The target is a DUF1415 domain-containing protein from Alteromonadaceae.

Target sequence: MNYIPPTPACEDVKRWLDTMVIGHNFCPFARFVRDQQRIRYVDIASDDMAEVLTGLRAEFDHLDETPKTSTTLVVLPLGWQDFEDYLLLVDVAQQSLEHWGYEGCYQLASFHPDYLFDGEPSGAASHFTNRAPHPVIHIIREAEMEQALAHHADPESIPQTNIETAESLGKKALQAQLDACKHRD

Starting minibinder sequence: SLTEEEREELEETLEELEERVRELRRKIRRLKKQGENIGEYEEAKEEKKKVFVQIAKILQKLS

Here is the predicted structure of the unmutated complex.
């Protein structure tokens, strides 16, 4: 059971989660689960897609075996800094989730240092809702997501509210906060 | 379903493709550091993407 970030990269992601995701309310699921304090952090420091998928399957199995763990943040500190490479990995991970029989039980959320939403200008501040200090694959229990959304006063407003919050804060401030989450070697 | 021989062949190909990705990453890093080979840099990035797609297809067959 690993609710304490085990590596410096996982510590960076926890700081980002606390100060940016929860601090700016970009993801109500994260706030709901953080209040429970049962977030598992792991890193998979491999640039091989096959090794990452093996690790991801083990984390799905861990969630199945460990109901106490609310959600898992898988940090990818090595090899996935190129956003296009990361997107291909996420696409394969989603297809694998379906093949492994986990569709309907788990879903994946994507976070990346260079994250870009489709259809938004490349310079938009709204991209920062999904920019993490390292590439992350977030494994979410469908039941926990449903429960978190039931606690939200207006879950349908979340995407537009996130855009408005990010634009109000501004790209420069958001970038500075993101940089402050990263450890120094 | 895959025979043992078919699985072994796919795993060998997977290893070769993963090594090719590592080669392309080294080439891309070198080209970026040199700075003047934009066409070759973009070609190497595109080849890496194609190799990743091949890896993804093999992993689907092995899953």
């Amino acid at each position: 059971m690993n609710y304490i970030p085990p590596t410096p990269a996982c510590e960076d992601v926890k700081r980002w989660l606390d100060t940016m995701v929860i601090g700016h309310n970009f993801c109500p699921f994260a706030r709901f689960v953080r209040d429970q304090q049962r977030i598992r952090y792991v890193d998979i420091a491999s640039d091989d897609m096959a090794e990452v998928l093996t690790g991801l399957r083990a984390e799905f199995d861990h969630l199945d075996e460990t109901p106490k763990t609310s959600t898992t943040l898988v940090v990818l500190p090595l090899g996935w800094q190129d956003f296009e490479d990361y997107l291909l990995l996420v696409d394969v991970a989603q297809q694998s989730l379906e093949h492994w029989g986990y569709e309907g039980c788990y879903q994946l959320a994507s976070f990346h240092p260079d994250y870009l939403f489709d259809g938004e200008p490349s310079g938009a501040a709204s991209h920062f809702t999904n920019r993490a200090p390292h590439p992350v694959i977030h494994i979410i229990r469908e039941a926990e997501m449903e429960q978190a959304l039931a606690h939200h006063a207006d879950p349908e407003s979340i995407p537009q509210t996130n855009i408005e919050t990010a634009e109000s804060l501004g790209k420069k401030a958001l970038q500075a906060q993101l940089d402050a989450c990263k450890h120094r070697d | 379903s895959l025979t043992e021989e078919e699985r072994e062949e796919l795993e060998e190909t997977l290893e070769e493709l993963e090594e090719r990705v590592r080669e392309l990453r080294r080439k891309i890093r070198r080209l970026k550091k040199q700075g003047e080979n934009i066409g070759e840099y973009e070609e190497a990035k595109e080849e890496k993407k194609k190799v990743f797609v091949q890896i993804a297809k093999i992993l689907q067959k092995l899953s």

All structures and binding effects here are computed rather than measured, so they may be mistaken.

If we make F52L and S63Q in the starting binder, do we lose affinity?

Result: No, we gain a great deal of predicted affinity. Where S63 only grazes target H99, the longer Q63 rests against target S96 and H99 and hydrogen-bonds to S96. L52 keeps the phenylalanine's contact with target D85 but gives up M49 and W80. The glutamine's reach may explain the gain, though this pair cannot separate the two effects. The mutant becomes the parent, the design on which further mutations are made.

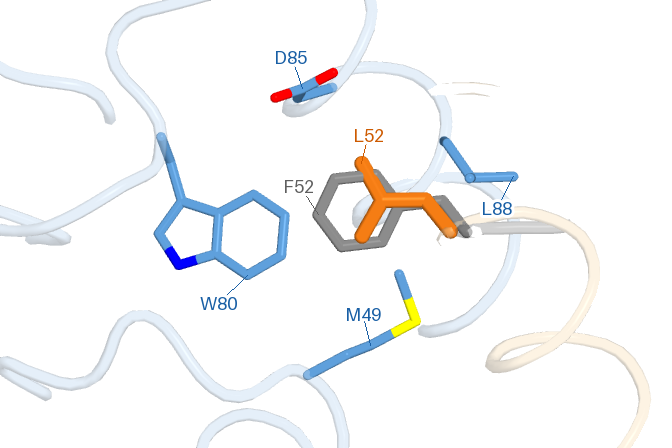
F52L near target M49, W80 and D85, with the old side chain gray, the new one orange and target residues blue. The close-ups each come from a single predicted structure, whose polar contacts are dashed; the text follows the consensus of the predictions, so the two can differ.

How do E42Y and Q60L rate as changes to the parent's binding?

Result: Beneficial, the prediction says. Binder position 60 trades a hydrogen bond with target Q95 for packing against V92 and Q95, and leucine plausibly suits the nonpolar valine. Position 42 has no lasting target contact before or after. Both mutations are carried forward.

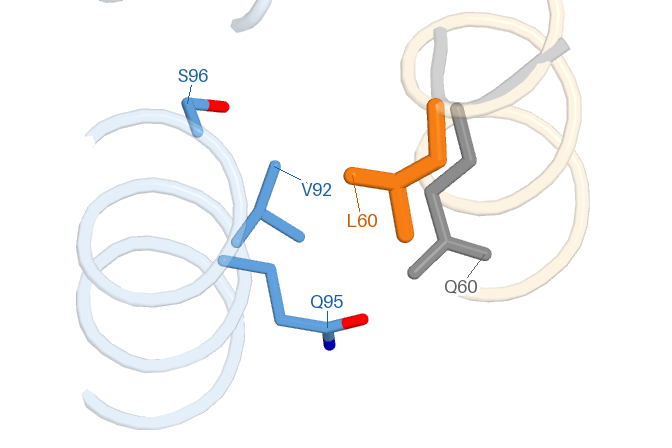
Q60L beside target V92, Q95 and S96.

Should the E18K mutant be considered a downgrade from the parent?

Result: No, it is predicted to be essentially a lateral move. Lysine replaces a like-charge pairing with a salt bridge to target D48. However, E18's hydrogen bond to the target M49 backbone goes, as does binder R25's packing against target G79, so gains and losses may cancel. The parent stays.

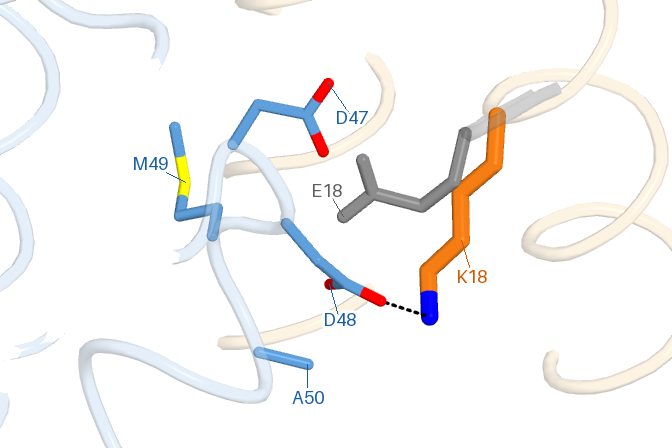
E18K beside target D48 and M49.

Do R25K and I55M cost us affinity?

Result: Yes, predicted affinity falls sharply, and the pair is dropped. Binder R25 hydrogen-bonds to the target backbone at D47 and G79 and forms a salt bridge with D85. Lysine, lacking arginine's broad array of hydrogen-bond donors, holds none of these. M55 also loses the isoleucine's contact with target M49, so either mutation could be responsible.

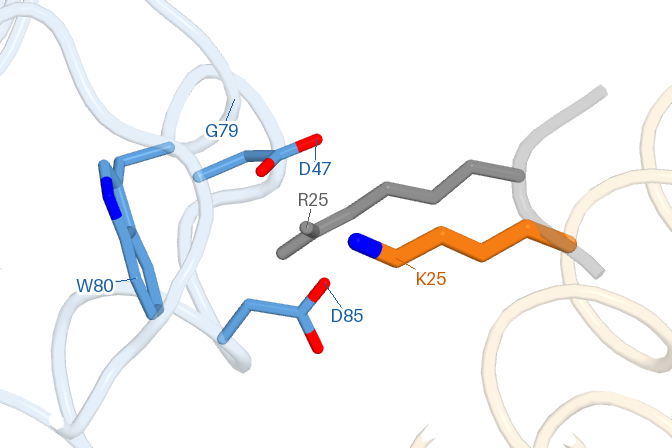
R25K among target D47, G79 and D85.

What do R22Q and A56I do for binding?

Result: They are expected to harm it, and neither is kept. In the parent, R22 pairs with target D48 and A56 sits against target L88. The mutant docks differently, with Q22 at target E84 and I56 at target Q95 and S96. The lost salt bridge or the added bulk might disfavor the original fit.

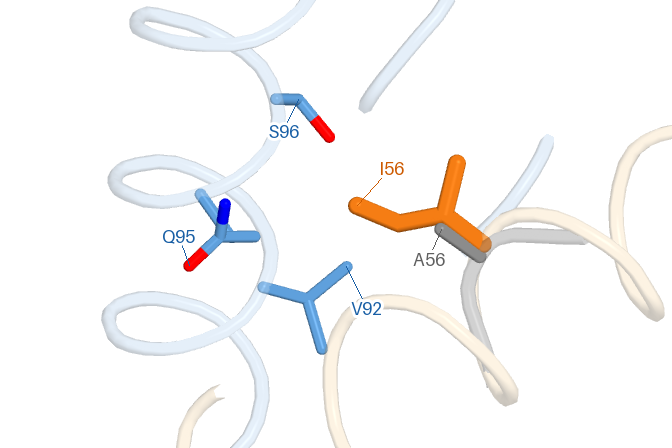
A56I near target V92, Q95 and S96, with the old binder overlaid on the new pose.

Is the mutant with A56G and Q63S a step down from the parent?

Result: Yes, a large predicted downgrade. Both side chains shrink: G56 no longer reaches target L88, and S63 loses the hydrogen bond to target S96 while only brushing H99 and W100. This pair alone cannot tell us which loss matters. The parent is unchanged.

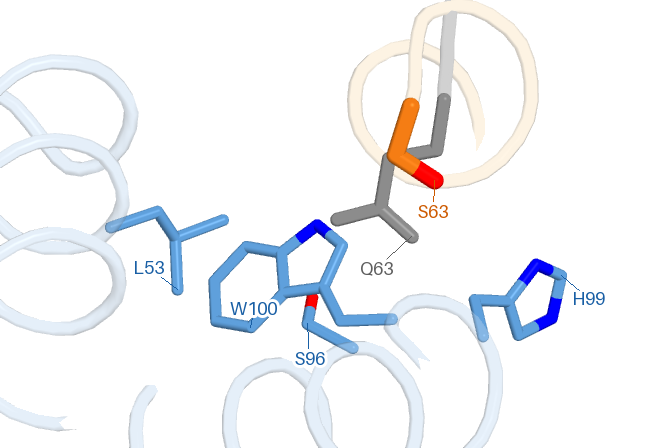
Q63S beside target S96, H99 and W100.

If we make R25Y, do we lose affinity?

Result: Yes, modelled affinity drops steeply, so R25 stays. The binder shifts to another pose, where Y25 hydrogen-bonds to target D91. An uncharged ring cannot form arginine's salt bridge with target D85, and the backbone bonds to D47 and G79 vanish too. This suggests that R25 helps set the binder's position.

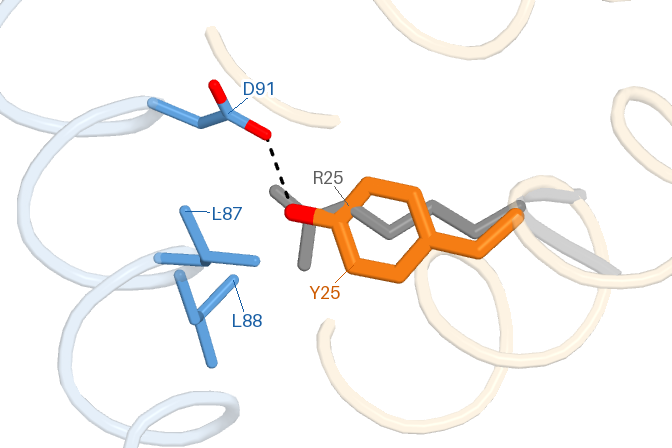
R25Y near target L87, L88 and D91, with the old binder overlaid on the new pose.

How does K45R rate as a change to binding?

Result: Neutral, by prediction. Binder K45 scarcely meets target D82, whereas arginine forms a salt bridge with it. Such a bridge may gain little over the charges' interactions with water. The mutation is not kept.

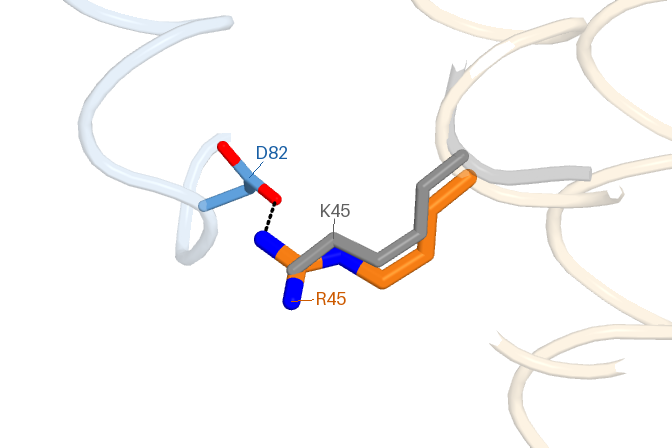
K45R beside target D82.

Should we regard R25K with L59A as a downgrade?

Result: Yes, a severe computed downgrade, and both are discarded. K25 only skims the arginine's partners, target D47, G79 and D85. Binder L59 covers nonpolar target M49, A50 and L53, but alanine reaches just A50. Salt bridges from binder K48 and K49 to target D82 and E84 also disappear. Both mutations plausibly contribute.

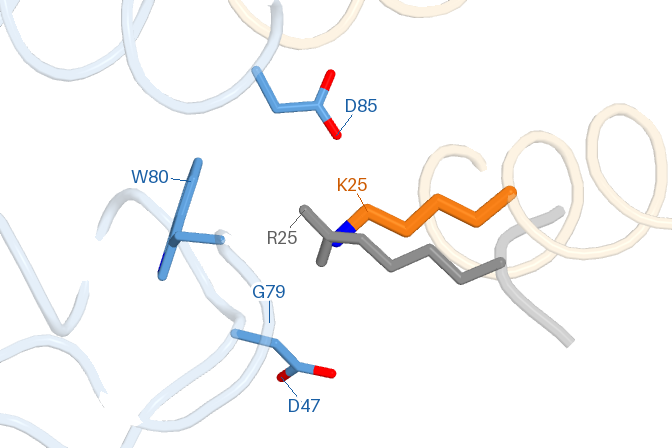
R25K with target D47, G79, W80 and D85.

Does affinity suffer if we make E18K and A56Y?

Result: Yes, it is predicted to fall a long way, and the parent stands. K18 again pairs with target D48. Y56 leaves target L88 for D91 and V92, while binder L59, L60 and Q63 each lose some packing. Since E18K alone is neutral, tyrosine is the likely cause, perhaps because its ring wedges the helices apart.

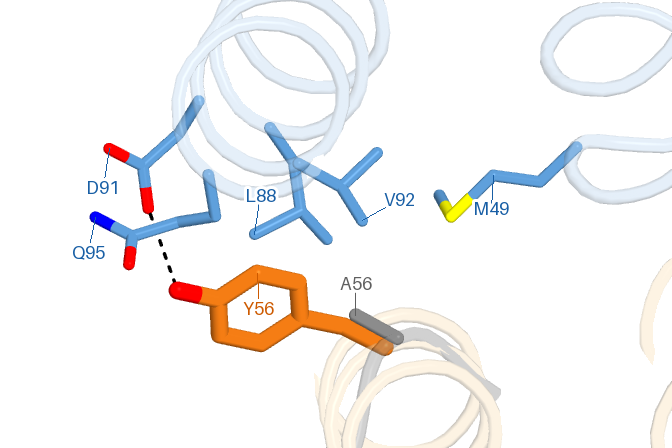
A56Y among target L88, D91 and V92.

How should we rate Q63S on its own?

Result: Very harmful to predicted binding, so Q63 stays. Serine appears too short to keep the glutamine's hydrogen bond to target S96 or its packing against S96 and H99. This mutation would be enough to explain the earlier loss with A56G, and it supports a major role for S63Q in the first mutant.

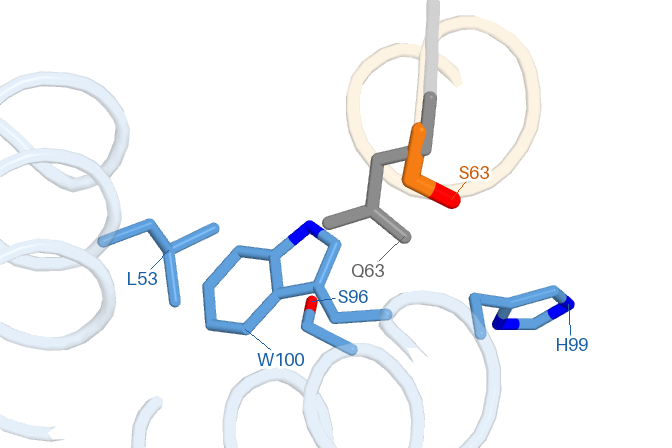
Q63S with target L53, S96, H99 and W100.

Is the L14A mutant a downgrade from the parent?

Result: No, a predicted upgrade, and it becomes the parent. L14, on the binder's first helix, only grazes target A50, and alanine makes no stable contact. Elsewhere, binder E18 gains a hydrogen bond to the target A50 backbone, and binder Q63 meets target W100. The benefit may be indirect, with the smaller residue letting the binder settle.

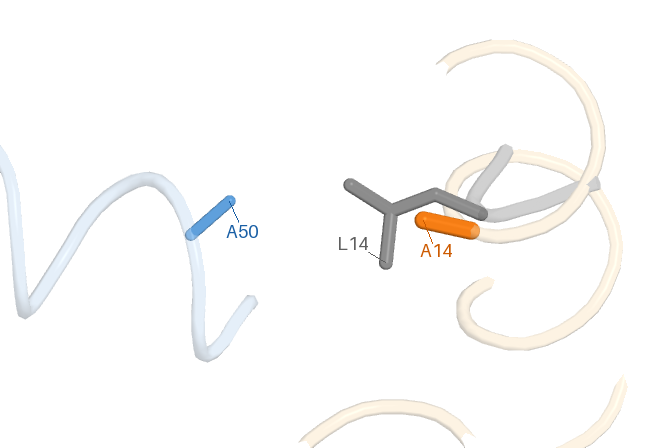
L14A near target A50.

If we make K45R in this new parent, do we lose affinity?

Result: No, predicted affinity holds about level. Arginine again turns a glancing contact with target D82 into a salt bridge without clear benefit. The parent keeps K45.

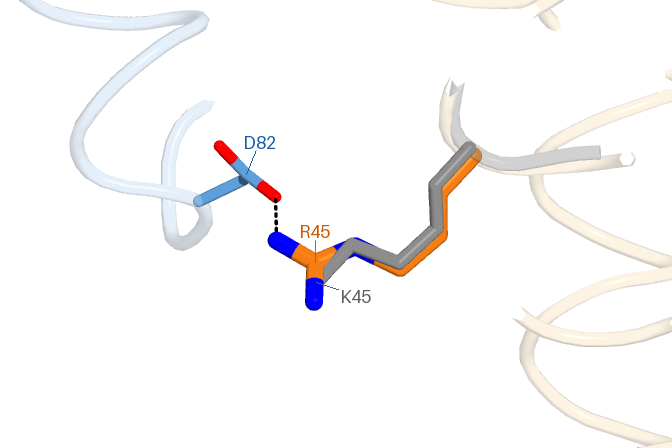
K45R and target D82.

How does E18T rate as a modification to binding?

Result: Beneficial, as modelled, and it is carried forward. Threonine still rests against target D48 but brings no negative charge. Relief of repulsion cannot be the whole story, since E18K is neutral in an earlier parent, so a short, uncharged side chain may simply fit better. The gain comes despite lost hydrogen bonds to the target backbone at D47, M49 and A50, and the loss of binder R22's bridge to D48.

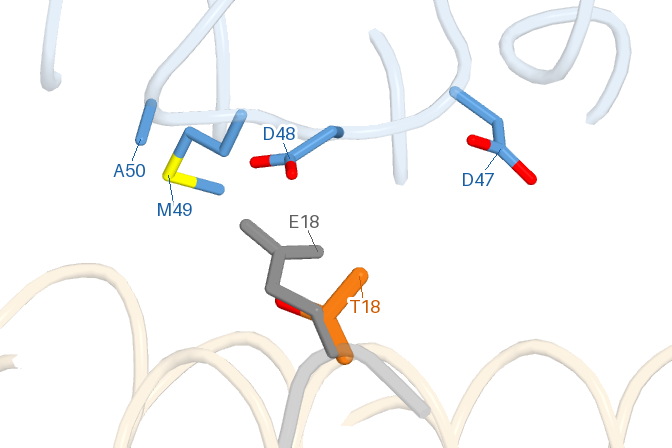
E18T beside target D47, D48, M49 and A50.

Should the mutant with E4P and A56G count as a downgrade?

Result: No, the prediction is essentially a sideways move, and neither is adopted. Binder position 4 has no lasting target contact either way. G56 gives up alanine's packing against target M49 and L88, but binder L52 picks up target W80 and L88, which may compensate.

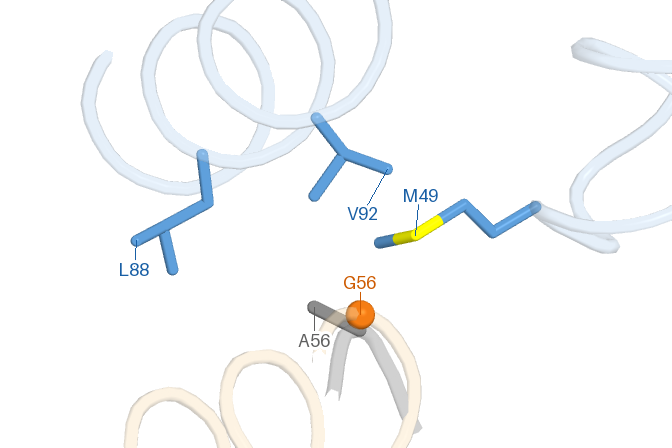
A56G among target M49, L88 and V92.

Do we give up affinity with K48H and L52K?

Result: Yes, computed affinity falls heavily, and the parent stays. In the parent, K48 bridges target D82 and D85, and L52 lies against D85. The mutant cannot be placed reliably on the target, so there are no new contacts to explain the loss or divide it between the mutations.

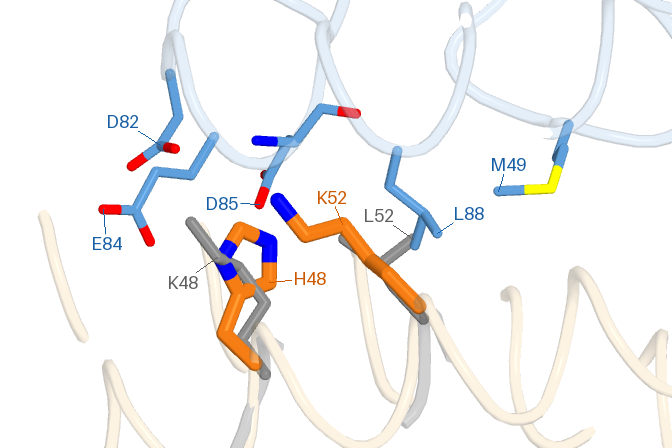
L52K and K48H near target D82, E84 and D85, with the mutant overlaid on the parent's pose.

The best design overall carries L14A, E18T, E42Y, F52L, Q60L and S63Q, and is predicted to bind far better than the start.

Final sequence: SLTEEEREELEETAEELTERVRELRRKIRRLKKQGENIGEYYEAKEEKKKVLVQIAKILLKLQ

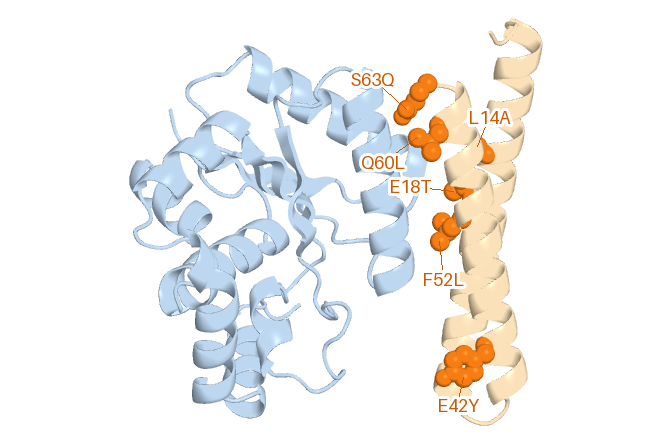
The whole final complex, with the target pale blue, the binder pale orange and side chains that differ from the start as orange spheres.

The predictions favor a binder that meets this target's acidic residues with positive charge and its nonpolar surface with aliphatic side chains. On the charged side, that means arginine at binder position 25, linking the target G79 backbone and D85. Binder R22, K45, K48 and K49 add salt bridges across target D47, D82, E84 and D85. On the nonpolar side, binder V53, I55, A56, L59 and L60 cover target M49, A50, L53, L88 and V92. The predictions also favor glutamine at binder position 63 to reach target S96 and H99, threonine at 18 beside target D48, and small residues at 14 and 56.

They argue against tyrosine at binder position 25 and serine at 63. On evidence from paired mutations, they also discourage bulk at 56, R25K with I55M or L59A, and K48H with L52K. An extra salt bridge, as with E18K or K45R, brings no clear predicted gain by itself.